A phenylalanine on one of the target's helices sits among several aromatic side chains of the starting design, a 67-residue minibinder. The target is a Sec3 PIP2-binding N-terminal domain-containing protein of the exocyst complex, from Fomitopsidaceae.

Target: MGINHESVRQKLESTMFVKLNSSGHPYEEHYVAHIKVWEAAHESKGKKSRYIVLSQASDGSGYIHKAKFNCNGAFSVGKTWRMEELREVEVVNSLVFEITPSTTTYRWQADNARDQTKFITSLIRLFNFVTGGTVPLRLIGVRDPDGPASCM

Starting binder: QESDWFYYYNKEEAEEQIRWLERQIERYREYGEKFMSEEIYEQYQRYLERFRELLAELKYKEYLRNQ

The predicted pose of the binder on its target:
């Protein structure tokens, strides 16, 4: 499936976020960022693709959703964490990263380094925005957005 | 410096965040506490001030690079 990033965003907003924001909720969640990732399978079958989706609600909260794209064209959310549950982000290499919400570490592979960098940057910024910098987050291998090559 | 998370934003990202904050503040002025708590509103006003300071700093640095 060669769906580009913007097409995925539009589909997330028209399907997943509509469902998340069903009537009766006081605070709407809004799309912030997403990344398509692959989970390593322990068995010899190939990897399974997932979408990690970041959202922000009007009450100042933020979320990490792990979703999968179904053959019927909709996304189903399998796991949701509150942003303040995030404890660690590790960039293992240009295509592989790990996040640790609460006590479980998830290891994912991105399609390319640019997607990974953009997502990790969005994640850290949203984390700090939501927590106001008052919750510790361990960063391993994460480059400064204004690193030596881009500083000035 | 490292504890100041606002510095993770570049110029374009700060501009986008400012626009987002301005929209939230406008909605609060229109709908009040039905939309967000006063505590969050005050936090967003502080964030907006800080992002405006950052943007001014980033624009000045850009001006210096282009001399």
């Amino acid at each position: 499936m060669g769906i580009n990033h913007e097409s995925v965003r539009q589909k997330l907003e028209s399907t997943m976020f509509v469902k998340l924001n069903s009537s009766g909720h006081p605070y709407e969640e809004h799309y912030v960022a997403h990344i398509k990732v692959w989970e390593a399978a322990h068995e010899s079958k190939g990897k399974k693709s997932r979408y990690i989706v970041l959202s922000q609600a009007s009450d100042g909260s933020g979320y990490i959703h792990k979703a999968k794209f179904n053959c019927n064209g909709a996304f189903s959310v399998g796991k949701t964490w509150r942003m303040e549950e995030l404890r660690e982000v590790e960039v293992v290499n240009s295509l592989v990263f790990e996040i640790t919400p609460s006590t479980t570490t998830y290891r994912w592979q991105a399609d390319n380094a640019r997607d990974q960098t953009k997502f990790i940057t969005s994640l850290i910024r949203l984390f700090n925005f939501v927590t106001g910098g008052t919750v510790p987050l361990r960063l391993i291998g994460v480059r400064d957005p204004d690193g030596p090559a881009s500083c000035m | 410096q490292e504890s100041d998370w606002f510095y993770y934003y570049n110029k374009e990202e700060a501009e986008e965040q400012i626009r987002w904050l301005e929209r939230q503040i406008e909605r609060y002025r229109e709908y009040g506490e039905k939309f967000m708590s006063e505590e969050i509103y005050e936090q967003y006003q502080r964030y907006l001030e800080r992002f405006r300071e950052l943007l001014a700093e980033l624009k000045y640095k850009e001006y210096l690079r282009n001399q």

Every structure and outcome here is computed, and none is measured. The phenylalanine is target F129, met by binder W5, Q17, W20, L21, Y44, Y47 and F51. Nearby, binder Y8, Y9 and E13 gather around target R125. Each round mutates the template, meaning the best design so far.

We begin with Y9F, which leaves predicted binding about the same. In the binder's N-terminal loop, either ring rests against target R125, so the hydroxyl seems dispensable. Binder W20 and R27 pick up contacts without clear benefit, and the template keeps Y9.

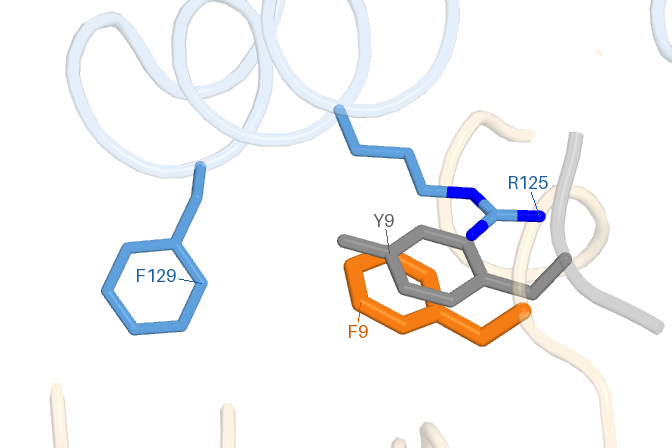
Y9F beside target R125 and F129, with the old side chain gray, the new one orange and target residues blue, as in all close-ups. These views use one predicted model apiece and draw its polar contacts as dashes; the description keeps to bonds found in a majority of the models.

The L21F and I40V variant is expected to bind far less tightly than the template. L21, in the first helix, lies against target F129, and I40, in the second, against target D59. The variant cannot be placed reliably. A bulky ring may crowd F129, but this round cannot separate the mutations.

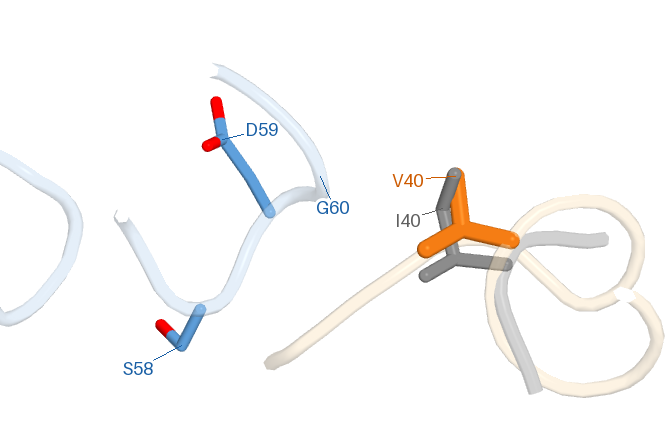
I40V with target S58, D59 and G60.

As a result of Y8W, much predicted affinity is gained. The loop tyrosine touches target R125 and P145, while tryptophan also reaches target T121, I124 and D144. Its larger ring probably covers this partly nonpolar patch better. Binder W20 also gains a hydrogen bond to target H30. This variant becomes the template.

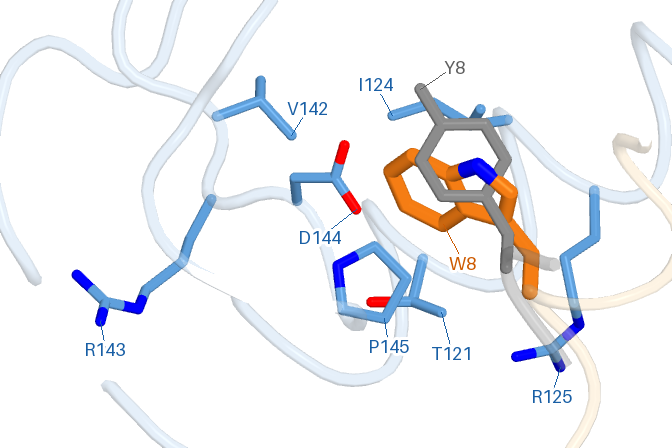
Y8W among target T121, I124, R125, D144 and P145.

The predicted effect of I40E is much weaker binding. I40 sits against target D59 and G60, and the variant has no dependable bound arrangement. Glutamate plausibly puts negative charge too near the aspartate.

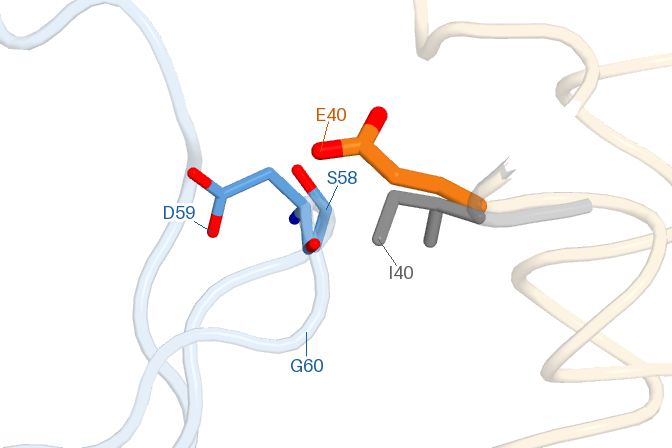
I40E near target S58, D59 and G60.

According to the prediction, Y7S with R27I makes the binder far worse at holding the target, with no trustworthy complex. Loop residue Y7 only grazes target P145 and D146, whereas R27, in the first helix, pairs with target E28. Isoleucine cannot make that salt bridge, though either mutation could be responsible.

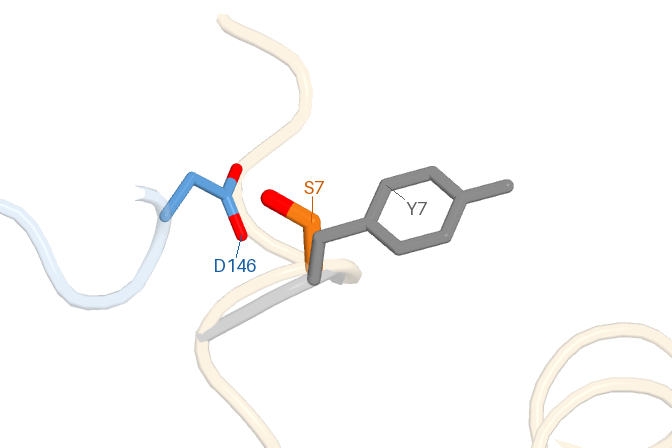
Y7S near target D146, with the variant overlaid on the template's pose.

Here E13D and Q17L, both in the first helix, are examined. Predicted binding is diminished. D13 retains the salt bridge to target R125, and L17 still meets target F129. Binder W20, however, loses target H30 and A57, which may explain the decline. The template stands.

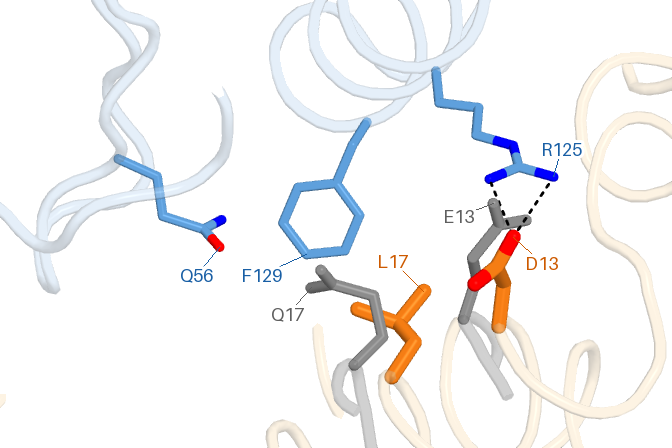
E13D and Q17L with target Q56, R125 and F129.

The F35V and F51Q variant is predicted to bind much less tightly, and its placement is uncertain. Both mutations remove rings: F35, in the loop between the helices, lies on target S58, and F51, in the second helix, on target F129. Polar glutamine looks a poor partner for F129, but neither mutation is tested alone here.

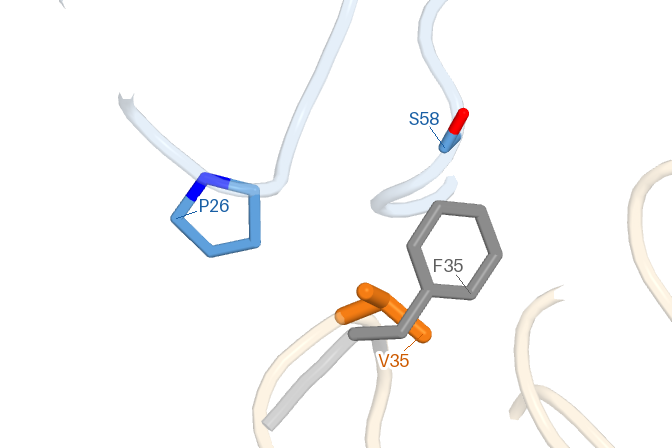
F35V near target P26 and S58, overlaid on the template's pose.

With Q43H, a great deal of predicted affinity is lost. Neither side chain at this second-helix position touches the target consistently, so direct contacts offer no explanation. Elsewhere, binder W8 loses target T121, W20 stops packing against target H30, and Y44 loses its hydrogen bond to the target's A57 backbone.

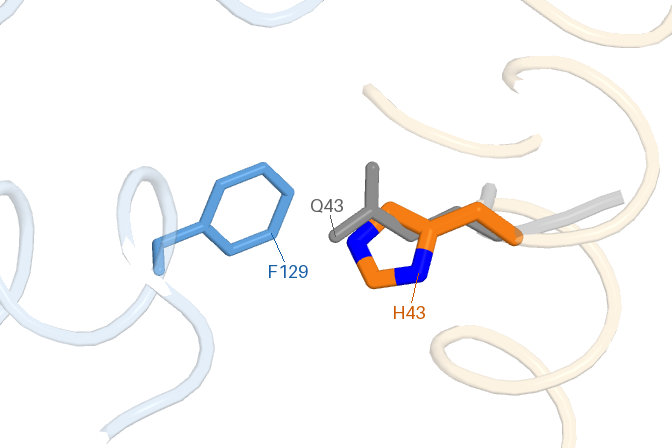
Q43H with target F129.

The expected effect of W8A with W20N is far weaker binding, and no convincing complex emerges. W8 covers the patch around target I124, while W20 spans target H30, Q56, A57, S58 and F129. Small replacements presumably leave both surfaces bare.

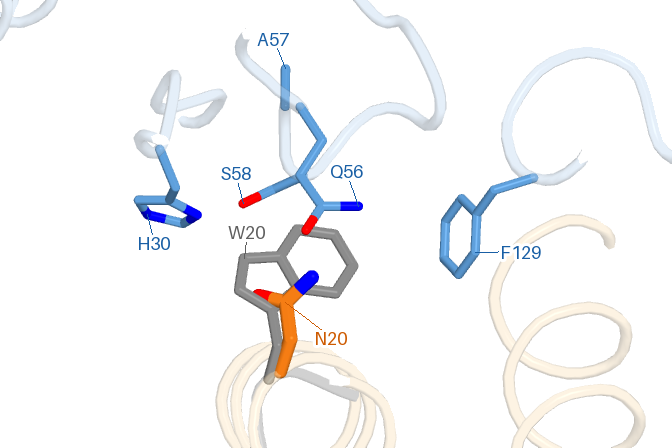
W20N near target H30, Q56, A57, S58 and F129, overlaid on the template's pose.

According to the prediction, W20S makes the binder much worse at holding the target. Serine keeps neither the tryptophan's broad packing nor its hydrogen bond to target H30. The binder shifts, and W8 loses packing against target T121 and R125. This single mutation suggests that W20 helps seat the whole interface.

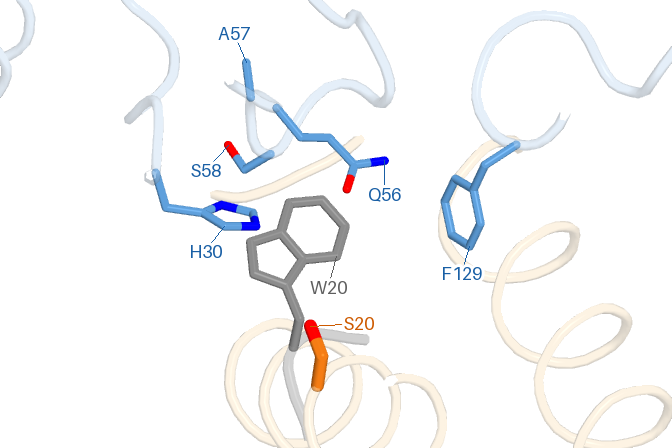
W20S with target H30, Q56, A57, S58 and F129.

Here F35V and I40V are examined together. Predicted binding is enhanced. V35 only brushes target Y27, S58 and D59, V40 stays on target D59, and binder Q24 and M36 now pack against target S58. Smaller side chains may let neighbors settle against this target loop. Both mutations enter the template, casting suspicion on their earlier partners, L21F and F51Q.

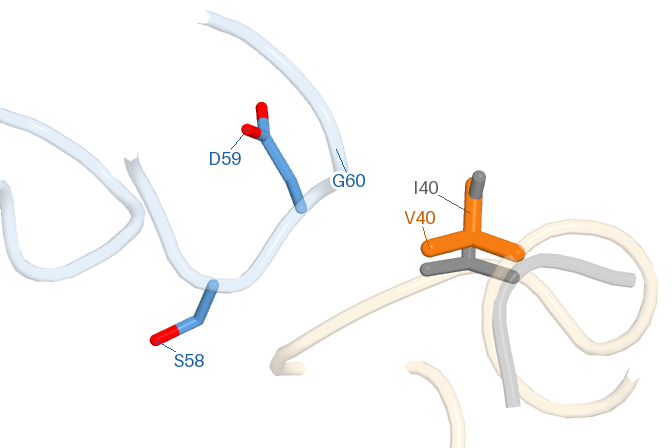
I40V beside target S58, D59 and G60.

The Y7K variant is expected to bind about as well as the template. Y7 has no consistent contact, while lysine forms a salt bridge with target D144 and touches target P145. An exposed charge pair may gain little over contact with water. Y7 stays.

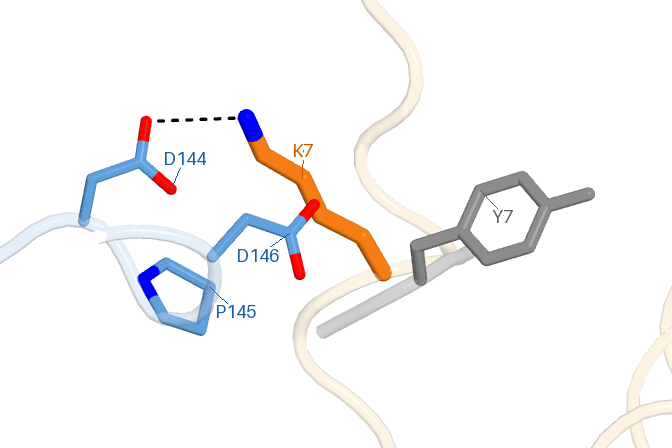
Y7K with target D144, P145 and D146.

As a result of F51L, predicted affinity falls sharply. Phenylalanine reaches target F129, but leucine makes no lasting contact. Being nonpolar is apparently not enough here, and the ring's reach or flat face seems necessary.

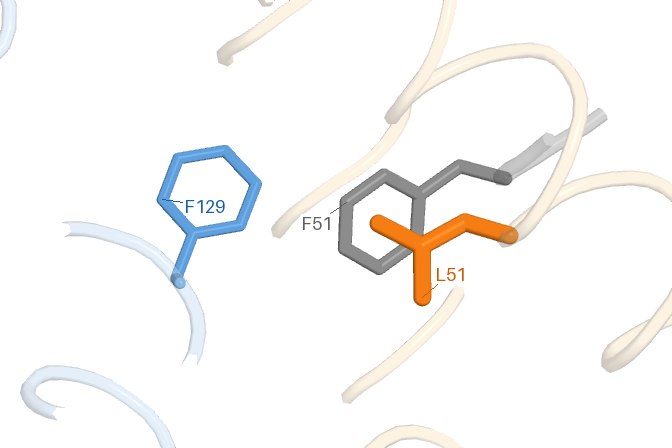
F51L with target F129.

The computed effect of K34F is much weaker binding. This loop lysine skims target P26, and phenylalanine does little more. Meanwhile, binder Q24 loses its hydrogen bond to target S58, M36 its packing there, and R27 its salt bridge to target E28. The ring may disturb the connecting loop.

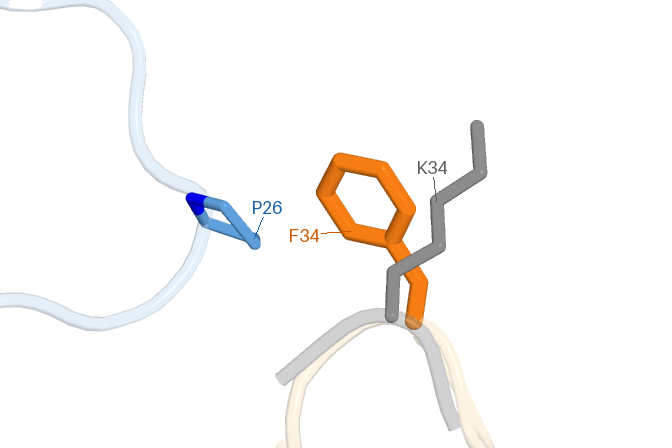
K34F near target P26.

According to the prediction, E13Y with M36V makes the binder far worse at holding the target. Y13 still touches target R125 but cannot form a salt bridge, and V36 retains only a light touch on target S58 and D59. The binder shifts, loosening both W8 and W20. Either mutation could be the cause.

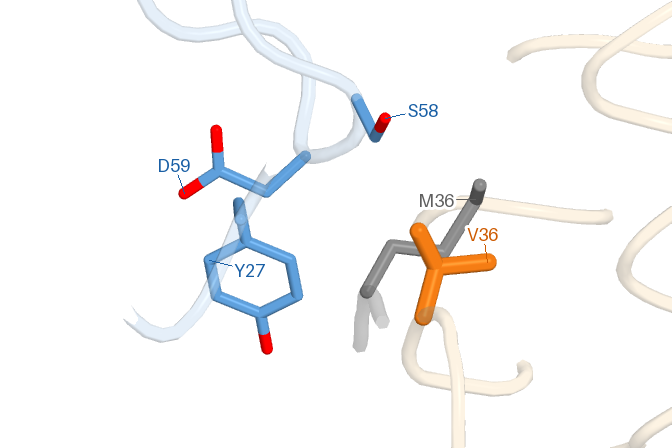
M36V with target Y27, S58 and D59.

Here W8L and M36I are examined. Predicted binding is greatly diminished. L8 keeps target I124 and R125 but misses T121, D144 and P145, and I36 trades target S58 for D59. Polar contacts from binder Q24, R27 and Y44 disappear too. The result fits a preference for a large ring at position 8, without isolating it.

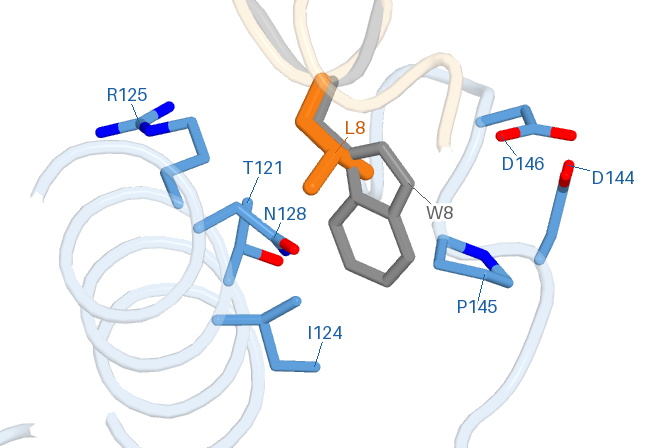
W8L among target T121, I124, R125, D144 and P145.

The E2T and Y9P variant is predicted to bind far less tightly, with no reliable position on the target. E2 hardly meets target G133, whereas Y9 lies on target R125. Proline removes the ring and constrains the backbone beside W8, making it the likelier, though unproven, cause.

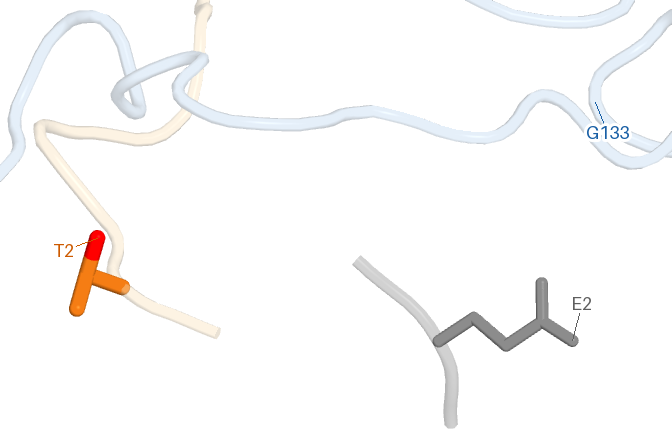
E2T near target G133, overlaid on the template's pose.

As a result of L21I and Q43R, predicted affinity is gained. I21 stays against target F129, and R43 lightly reaches target G60 and V130. Target E28 gains packing from binder W20, a salt bridge from R23 and a hydrogen bond from Q24, although W20 leaves target F129 and M36 leaves target S58. The benefit may be indirect and cannot be assigned to either mutation. Both join the template.

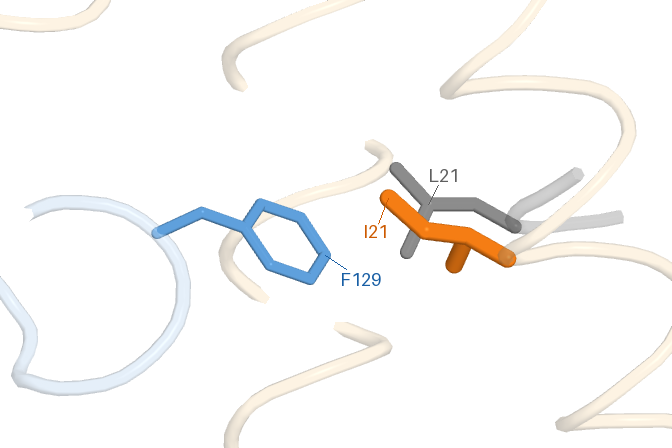
L21I beside target F129.

The predicted effect of R23W with Y47M is much weaker binding. W23 touches target H30 but gives up the salt bridge to target E28, which also loses binder W20 and Q24. M47 still meets target F129 but lacks the hydroxyl that bonds to its backbone. Both polar losses may matter, and the template is unchanged.

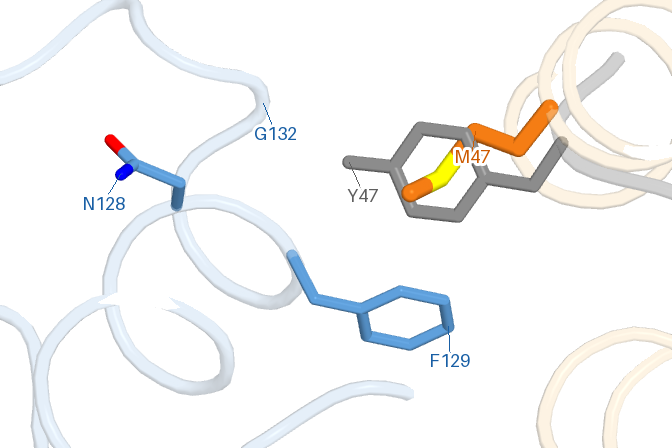
Y47M with target N128, F129 and G132.

The best design overall carries Y8W, L21I, F35V, I40V and Q43R. It is predicted to bind far better than the start, with a confidently modelled interface.

Final binder: QESDWFYWYNKEEAEEQIRWIERQIERYREYGEKVMSEEVYERYQRYLERFRELLAELKYKEYLRNQ

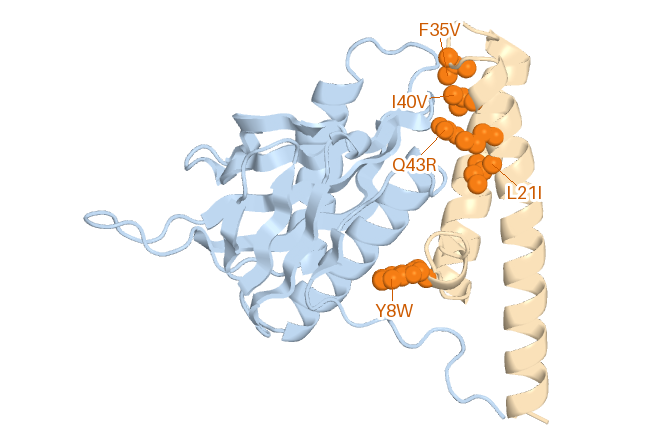
The final complex, with the target pale blue, the binder pale orange and side chains that differ from the start shown as orange spheres.

For this target, the predictions favor large rings at three binder positions: W8 over target T121, I124, R125 and P145, W20 across target H30 and Q56 to S58, and F51 against target F129. Binder W5, I21, Y44 and Y47 complete the nonpolar surround of F129, with both tyrosines also bonding to the target's backbone. Position 9 accepts tyrosine or phenylalanine.

The favored design also complements the target's charges, with binder E13 facing target R125 and binder R23, Q24 and R27 facing target E28, although these pairings are not tested singly. Valines at 35 and 40 do well together near the target's loops, as does isoleucine at 21 with arginine at 43. The predictions argue against shrinking the three rings, placing an acid at 40 beside target D59, or assuming that lightly engaged positions are free to change, as K34F and Q43H illustrate.